# Shaping an antibody Fv against a phosphohistidine phosphatase

The target is a phosphohistidine phosphatase from Neptunomonas, possibly just one domain of the protein. The site is mostly loop, with some adjoining helix, and the binder is an antibody Fv. Every structure and outcome here comes from computational prediction, and none has been measured in the laboratory.

Target sequence: MLILMRHGEAGWDASSDRERVLTEAGIAYIDRQITHYQQSLLSIEKIISSSYARAKQTASQVHSIIPEAQWVIDDRWSPDAPLSDAIAALEEHWVDNLLVVTHQPLIGYAVPFLAEGVVHTPEPLLPGQLVVLDLLWPASASAIRLSL

Starting binder: VH: DVQLQESGPSLVKPSQTLSLTCSVTGDSISGKFWSWIRKFPGNRLEYMGFVQNPRNLYYNPSLKSRISITRDTSKNQYYLDLNSVTTEDTATYYCANRLLYYWGQGTLVTVSA VL: DIVLTQSPATLSVTPGNSVSLSCRASQSVGSSLHWYQQKSHESPRLLIKYASKSVSGIPSRFSGSGSGTDFTLSINSVETEDFGMYFCQQSIGKLSTFGGGTKLEIK

Modelled complex:
């Protein structure tokens, strides 16, 4: 199982994009997402996030309910990373139950690539939304989208 | 230690492009947001926009068809271009960081025939 | 757009007295409101950040309070160097906006 999650809503009171932090509304929405997807999230063995403050905050909120899960920072899932690098990061860190906390538009390219093998335009995901994928290995059209 | 300084013309004719440079010393501009602000006669302040890089910038909607903010990290400078100016664009122009802790001295630009 | 309304437009005060300047936002800005001083021929100077947080190098006679829509800058025992313009600024979104200012002048 792979879960791809976009970071929560972040503010603009920051000296750089890397330092943008979650809003109060963003934090609250991530808490609701954790409650709604709790069974799937409780099975996660490893979390990958970018080094961006908003992604680390989102990952930290999820990690609080699975403190035994390994947490890895990999900027191949940063906002400007090419999809090929993001897939290579999945291959390097692959475990049966993996969560990635990342950014639009990268996440919007990754989901349809893994599920349908298509990369036309990025699939829209709102801040804090996630997709649950059933797959054995991160390859083109290797995944089935799960409705949980 | 961060210092900002505006440079450019003090007089621009209507319909021309107003072009200003902000020179930054004491820090690198790379990886950070940098702003332009203007103050009109009568003390009204207007936030014009910010830039970090071509994928990460913002323009005030009141200006978006006329404004461009760019940067050159090798010179440690960022730039304002305001197209099709009118006398209503007469103001003191400031460069500043995103959080507005550090401001340039300001440069008065007069738009007049 | 978030409109910031400052009052009064002009405030006359005798040095040594205390004053309060008001800023009202048209919608909630949380604590993302900041106060600036601008003297003649100078750039704006940050006095108070995030409604009430102190700024290094600013005299302790300056303090701020409020949240949401109603904010106050207080100056205890006004000194002669305090005369000038005072602006509030909100930063909750990408578009910052400023108040129209309060002129603090000698009575």
């Amino acid at each position: 199982m792979l879960i791809l999650m976009r970071h929560g809503e972040a503010g603009w009171d920051a000296s750089s994009d890397r330092e943008r932090v979650l809003t109060e509304a963003g934090i609250a929405y991530i808490d609701r997402q954790i409650t709604h997807y709790q069974q799937s999230l409780l099975s996660i063995e490893k979390i990958i996030s970018s080094s961006y403050a908003r992604a680390k905050q989102t990952a930290s909120q999820v990690h609080s309910i699975i403190p035994e899960a390994q947490w890895v920072i990999d900027d191949r899932w940063s906002p400007d990373a090419p999809l090929s690098d993001a897939i290579a990061a999945l291959e390097e860190h692959w475990v049966d139950n993996l969560l990635v906390v990342t950014h639009q538009p990268l996440i919007g390219y990754a989901v349809p690539f893994l599920a349908e093998g298509v990369v036309h335009t990025p699939e829209p995901l709102l801040p804090g939304q996630l997709v649950v994928l059933d797959l054995l290995w991160p390859a083109s059209a290797s995944a089935i989208r799960l409705s949980l | 230690d961060v210092q900002l300084q505006e440079s450019g013309p003090s007089l621009v004719k209507p319909s021309q492009t107003l072009s200003l440079t902000c020179s930054v010393t004491g820090d690198s501009i790379s990886g950070k947001f940098w702003s332009w602000i203007r103050k009109f006669p009568g003390n009204r302040l207007e936030y014009m926009g910010f830039v970090q890089n071509p994928r990460n910038l913002y323009y005030n909607p009141s200006l978006k068809s006329r404004i461009s903010i760019t940067r050159d990290t090798s010179k440690n400078q960022y730039y304002l271009d305001l197209n099709s100016v009118t006398t209503e664009d007469t103001a003191t122009y400031y460069c500043a960081n995103r959080l507005l802790y550090y401001w340039g001295q300001g440069t008065l630009v007069t738009v007049s025939a | 757009d978030i409109v910031l309304t400052q009052s009064p437009a002009t405030l006359s005060v005798t040095p040594g007295n205390s004053v309060s300047l008001s800023c009202r936002a048209s919608q909630s800005v949380g604590s993302s409101l900041h106060w600036y001083q601008q003297k003649s021929h100078e750039s704006p100077r940050l006095l108070i950040k995030y409604a009430s947080k102190s700024v290094s190098g600013i005299p302790s006679r300056f303090s701020g309070s409020g949240s949401g829509t109603d904010f106050t800058l207080s100056i205890n025992s006004v000194e002669t160097e305090d005369f000038g313009m005072y602006f509030c600024q909100q930063s909750i979104g990408k578009l910052s906006t400023f108040g129209g200012g309060t002129k603090l002048e000698i009575k």

The site includes the target's loop residues G11 to S16, R20, T23 and D80, along with D17 and E24 in helices. Binder residues are marked heavy-chain or light-chain and numbered sequentially along each chain, not by an antibody numbering scheme. Each variant is built on, and compared with, the best design so far, called the parent sequence.

## 1. Light-chain G93->A

Q: Light-chain G93, in CDR-L3, only grazes the target's W12. What does adding a methyl group do?

A: The change is predicted to stabilize the complex, and it enters the parent sequence. Alanine makes just as little contact with W12, so the contacts do not explain the gain. One possibility is that alanine, being less flexible than glycine, steadies the loop.

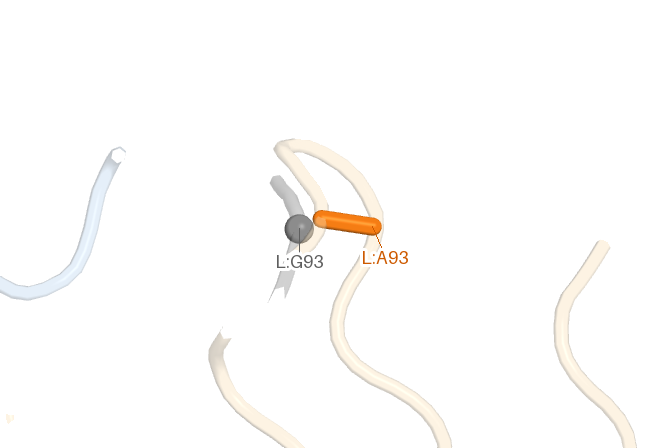
Light-chain G93->A, with no target residue near enough to draw; close-ups show the old side chain in gray, the new one in orange and target residues in blue. These views use one predicted model apiece and draw its polar contacts as dashes; some don't hold up in repeat predictions, and the text doesn't count them.

## 2. Heavy-chain F50->D

Q: Heavy-chain F50, in CDR-H2, rests against the target's W12. How does aspartate fare in its place?

A: Aspartate is predicted to destabilize the complex severely, and F50 stays. The variant cannot be placed reliably on the target. The change probably takes a nonpolar surface away from the tryptophan's indole ring and leaves a charge that is costly to bury.

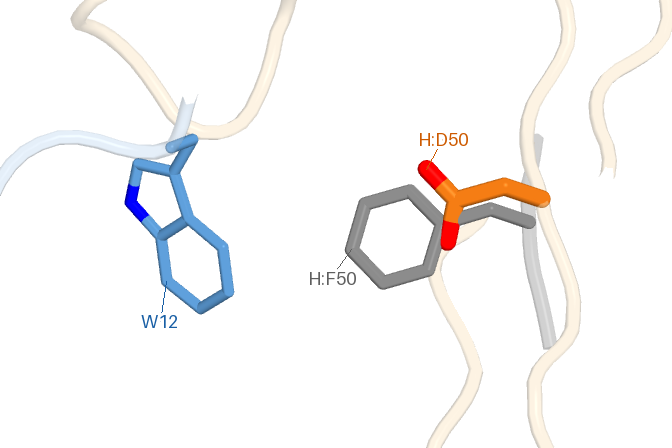
Heavy-chain F50->D beside the target's W12.

## 3. Heavy-chain L99->Y

Q: Heavy-chain L99, in CDR-H3, lies along the target's D13, A14 and S15. What happens with tyrosine here?

A: A large destabilization is predicted, so leucine is kept. No dependable binding arrangement emerges. Leucine seems to fit closely against this stretch of loop, where a longer, rigid ring may not find room.

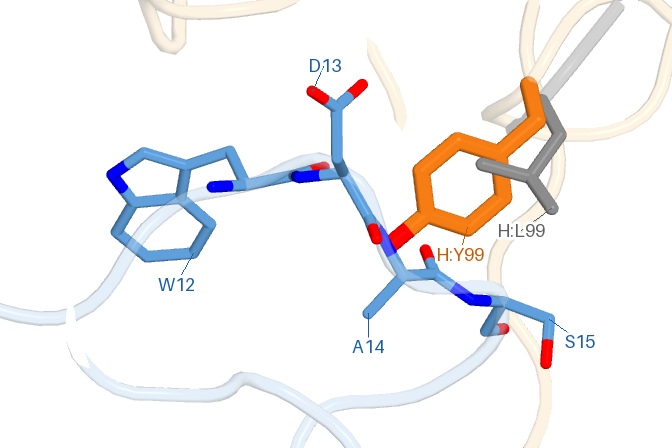
Heavy-chain L99->Y with the target's W12, D13, A14 and S15.

## 4. Heavy-chain R98->V

Q: Heavy-chain R98, in CDR-H3, forms a hydrogen bond to the backbone of the target's W12. What follows from swapping it for valine?

A: The swap is predicted to destabilize the complex greatly and is discarded. The variant's position on the target is uncertain. Valine's short side chain cannot donate a hydrogen bond, so a lost anchor is a likely cause. Removing a positive charge near an acidic site may also contribute.

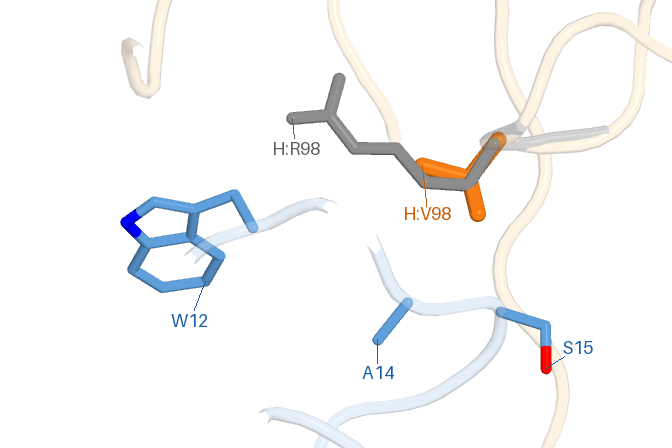
Heavy-chain R98->V near the target's W12, A14 and S15.

## 5. Light-chain K94->H

Q: Light-chain K94, in CDR-L3, leans on the target's W12. How does histidine compare?

A: With histidine, the predicted complex is much less stable, and the parent sequence keeps K94. There is no trustworthy model of the new contacts. Lysine can lay its flexible carbon chain along an indole while keeping its charge in water, which a shorter, stiffer imidazole may be unable to mimic.

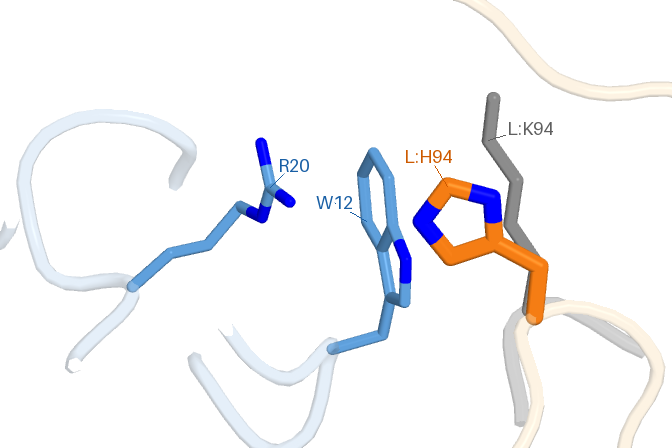
Light-chain K94->H with the target's W12 and R20.

## 6. Heavy-chain R98->Y

Q: Tyrosine is large and carries a hydroxyl group. What does it do in place of heavy-chain R98, which bonds to the backbone of the target's W12?

A: It is predicted to destabilize the complex sharply, and arginine remains. The binder finds no convincing placement. Bulk and a hydrogen-bond donor are apparently not enough, perhaps because the hydroxyl on a rigid ring cannot reach the same point as arginine's tip.

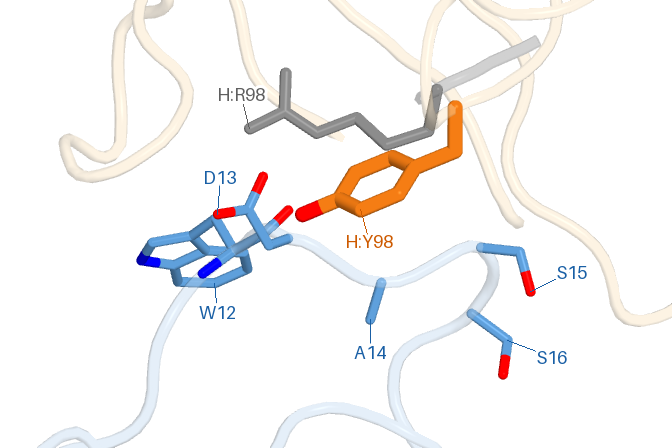
Heavy-chain R98->Y alongside the target's W12 to S16.

## 7. Light-chain S91->T

Q: Light-chain S91, in CDR-L3, hydrogen-bonds to the target's D13. Threonine keeps the hydroxyl and adds a methyl group. What is the effect?

A: Threonine is predicted to destabilize the complex, so serine stays. T91 presses against D13 and bonds to it backbone to backbone, in place of the serine's hydrogen bond. Light-chain S32 also comes to rest on D13, and light-chain I92 gains a backbone hydrogen bond with the target's W12. These additions do not translate into a better result, possibly because the branched side chain crowds the aspartate.

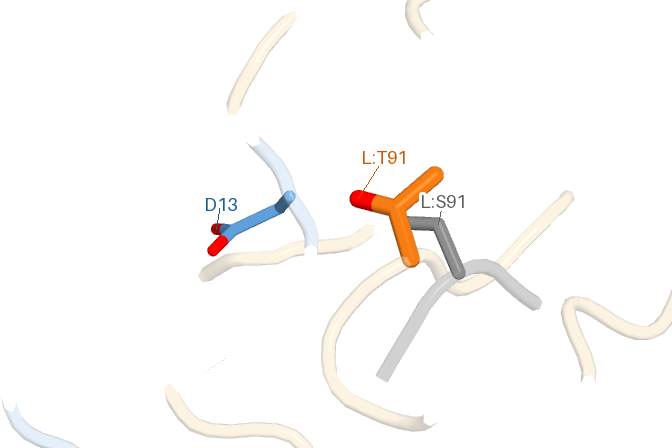
Light-chain S91->T next to the target's D13.

## 8. Heavy-chain R98->F

Q: Phenylalanine offers a flat, nonpolar ring. How does it fare at heavy-chain R98, the hydrogen-bond partner of the target's W12 backbone?

A: The prediction is a strongly destabilized complex with no well-defined geometry, and the change is dropped. Valine, tyrosine and phenylalanine differ in size and polarity, yet all fare poorly. This suggests that the position depends on arginine's combination of reach, hydrogen bonding and charge, though these variants do not separate those properties.

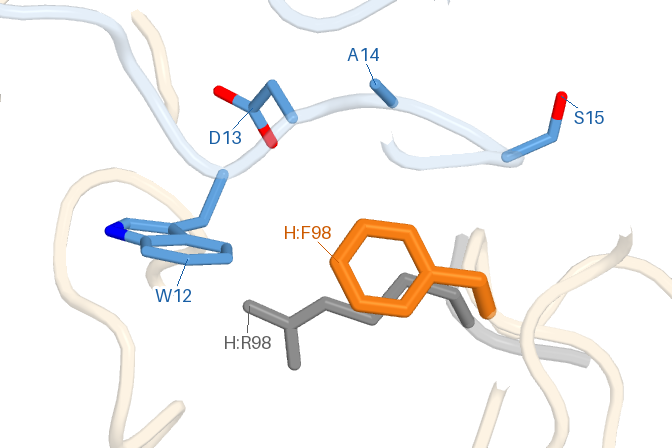
Heavy-chain R98->F with the target's W12, D13, A14 and S15.

## 9. Heavy-chain Q52->K

Q: Heavy-chain Q52, in CDR-H2, makes a hydrogen bond to the backbone of the target's D17. What does lysine do near this acidic residue?

A: Lysine is predicted to destabilize the complex badly, so Q52 is retained. The variant yields no reliable bound structure. Glutamine's neutral amide probably suits the backbone contact, whereas lysine has a different geometry and a charge that is harder to strip of water. A nearby acid does not guarantee a useful salt bridge.

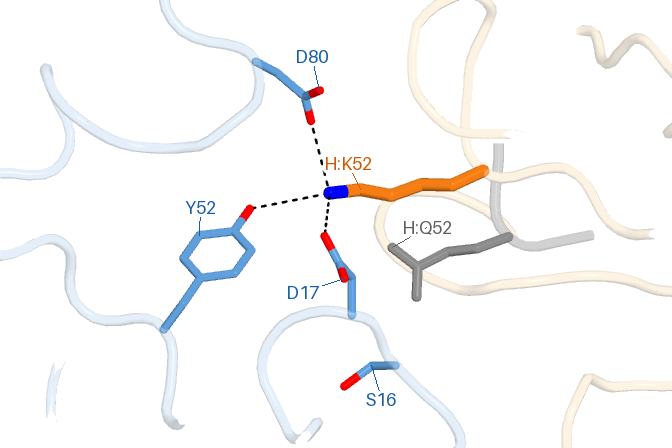
Heavy-chain Q52->K among the target's S16, D17, Y52 and D80.

## 10. Heavy-chain N56->L / light-chain I92->L

Q: Heavy-chain N56, in CDR-H2, both touches and hydrogen-bonds to the target's D17. Light-chain I92, in CDR-L3, just brushes the target's W12. What happens when both become leucine?

A: Together the changes are predicted to stabilize the complex, and both are carried forward. Heavy-chain L56 still lies against D17 but has no hydrogen bond to it, while light-chain L92 remains at the fringe of W12. The asparagine's bond therefore seems dispensable in this combination. The contacts give no clear reason for the gain, and neither change can be credited alone.

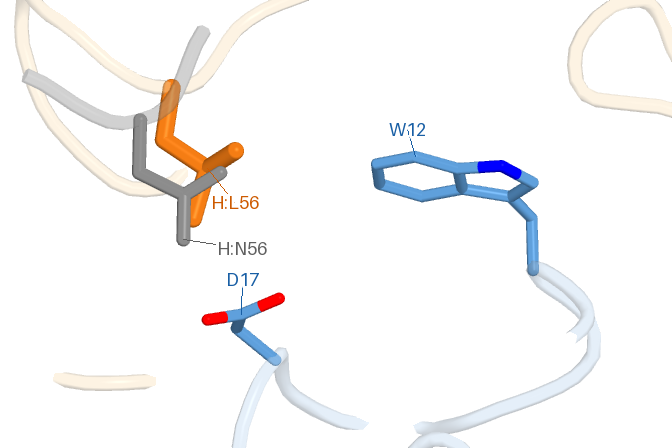
Heavy-chain N56->L with the target's W12 and D17.

## 11. Heavy-chain L56->D

Q: Heavy-chain L56 now sits against the target's D17. How does aspartate do there?

A: This change is predicted to destabilize the complex, leaving L56 in place. The new carboxylate lies close to the target's D17 and D80, and a backbone hydrogen bond gained between light-chain L92 and the target's W12 does not make up the loss. Since neutral asparagine and leucine are both accommodated, repulsion between like charges is the likely cause.

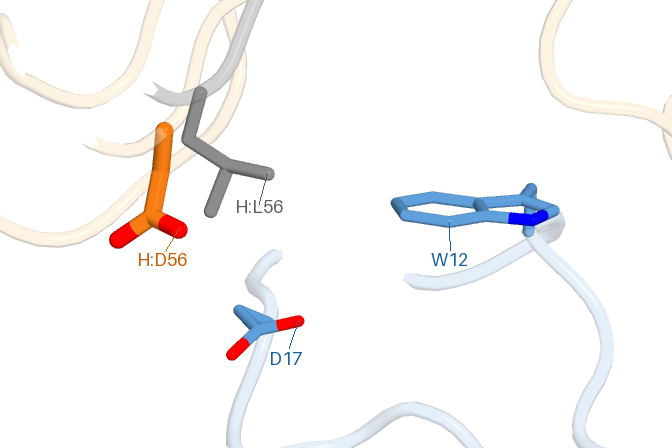
Heavy-chain L56->D near the target's W12 and D17.

## 12. Light-chain S91->Y / K94->D

Q: Light-chain S91 touches and hydrogen-bonds to the target's D13, and light-chain K94 lies against the target's W12. What comes of placing tyrosine and aspartate at these positions?

A: The pair is predicted to destabilize the complex heavily, and neither change is kept. No credible binding mode is found. Tyrosine may crowd D13, while aspartate lacks lysine's long chain and brings negative charge to an acidic site. Either change, or both, could be responsible.

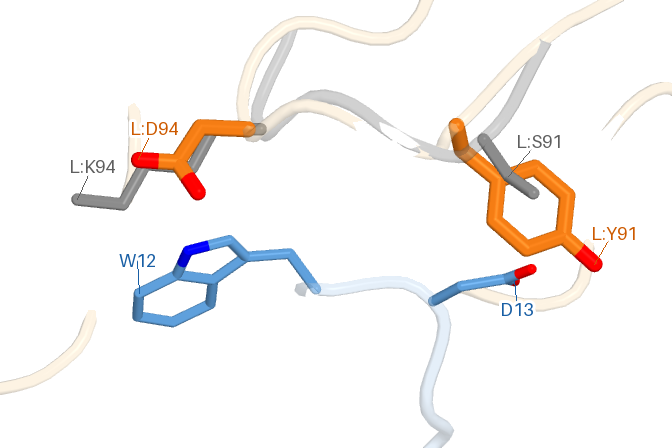
Light-chain S91->Y / K94->D with the target's W12 and D13.

## 13. Heavy-chain F33->S

Q: Heavy-chain F33, in CDR-H1, nestles among the target's W12, S15, S16, D17 and R20, and its backbone bonds to that of S15. What does serine do here?

A: Predicted stability falls steeply, so F33 stays. Serine preserves the backbone bond with S15 but loses the ring's packing. Heavy-chain Q52 gains contact with the target's S16, and light-chain L92 gains a backbone bond with W12, but these do not compensate. The ring's broad contact with the target appears to be central to this position's contribution.

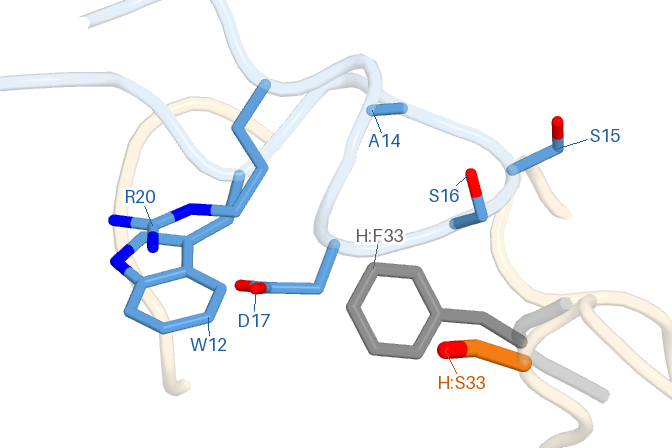
Heavy-chain F33->S amid the target's W12, A14, S15, S16, D17 and R20.

## 14. Light-chain S91->G

Q: Light-chain S91 contacts the target's D13 and forms a hydrogen bond with it. What happens when glycine removes the side chain?

A: Glycine is predicted to stabilize the complex and joins the parent sequence. G91 bonds to D13 backbone to backbone, light-chain H34 in CDR-L1 gains a hydrogen bond to D13, and light-chain L92 bonds to the backbone of the target's W12.

Equivalent backbone bonds also appear in the threonine variant, so they are unlikely to be the whole explanation. More plausibly, the vacated space lets D13 settle in and reach H34. That fits the trend at this position, where glycine improves on serine and threonine falls short of it.

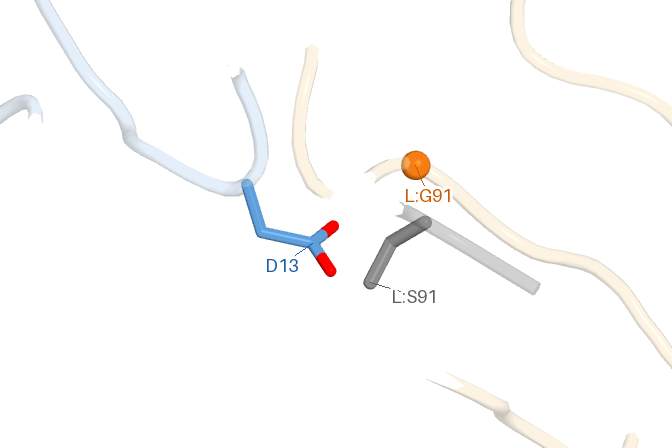
Light-chain S91->G beside the target's D13.

## 15. Heavy-chain L99->H / light-chain A93->L

Q: Heavy-chain L99 covers the target's D13, A14 and S15, while light-chain A93 has only glancing contact with the target's W12. What is the result of histidine at the first and leucine at the second?

A: The combination is predicted to destabilize the complex greatly, and the parent sequence is unchanged. Heavy-chain H99 hydrogen-bonds to the backbone of D13, A14 and S15 and rests against the latter two. Light-chain H34 gains packing with D13, and light-chain L93 still hardly meets W12.

These contacts do not explain the loss. Burying a polar ring may cost more than its bonds return, or the larger leucine may disturb CDR-L3. The variant cannot tell these possibilities apart.

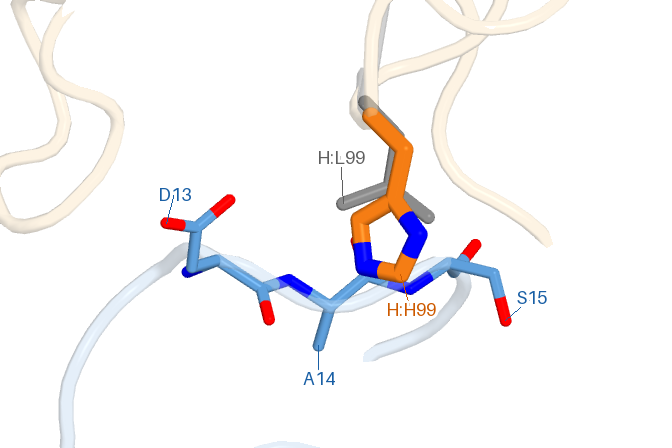
Heavy-chain L99->H with the target's D13, A14 and S15.

## The resulting design

The best design is variant 14, which carries heavy-chain N56->L and light-chain S91->G / I92->L / G93->A. It is predicted to form a much more stable complex than the starting binder, and its interface is modelled with confidence.

Final binder: VH: DVQLQESGPSLVKPSQTLSLTCSVTGDSISGKFWSWIRKFPGNRLEYMGFVQNPRLLYYNPSLKSRISITRDTSKNQYYLDLNSVTTEDTATYYCANRLLYYWGQGTLVTVSA VL: DIVLTQSPATLSVTPGNSVSLSCRASQSVGSSLHWYQQKSHESPRLLIKYASKSVSGIPSRFSGSGSGTDFTLSINSVETEDFGMYFCQQGLAKLSTFGGGTKLEIK

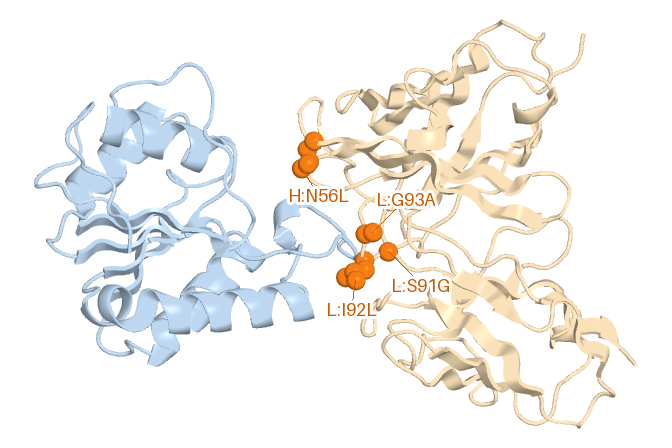
The whole final complex, with the target in pale blue, the binder in pale orange and side chains that differ from the start as orange spheres.

## What this target wants from a binder

The predictions favor a binder that encloses the target's W12 and grips the backbone of the stretch running from there to D17. Around W12, they favor aromatic rings at heavy-chain F33 and F50 and the long side chain of light-chain K94. Heavy-chain R98 and Q52 supply hydrogen bonds to the target's backbone, and the nonpolar heavy-chain L99 covers the target's D13 to S15.

For the target's D13, they favor room and polar partners. Light-chain G91 leaves space and bonds through its backbone, while light-chain S32 and H34 provide hydrogen bonds and light-chain Y50 provides packing, although those last three are never varied. Alanine is preferred to glycine at light-chain 93. Leucines at heavy-chain 56, against the target's D17, and light-chain 92, which finally reaches the target's T23, are supported as a pair.

The predictions disfavor negative charge near the target's D17 and D80, small polar replacements for the heavy-chain phenylalanines, added bulk at light-chain 91 or heavy-chain 99, and every tested substitute for heavy-chain Q52, heavy-chain R98 and light-chain K94. Throughout, a close fit appears to matter more to predicted stability than simply adding hydrogen bonds.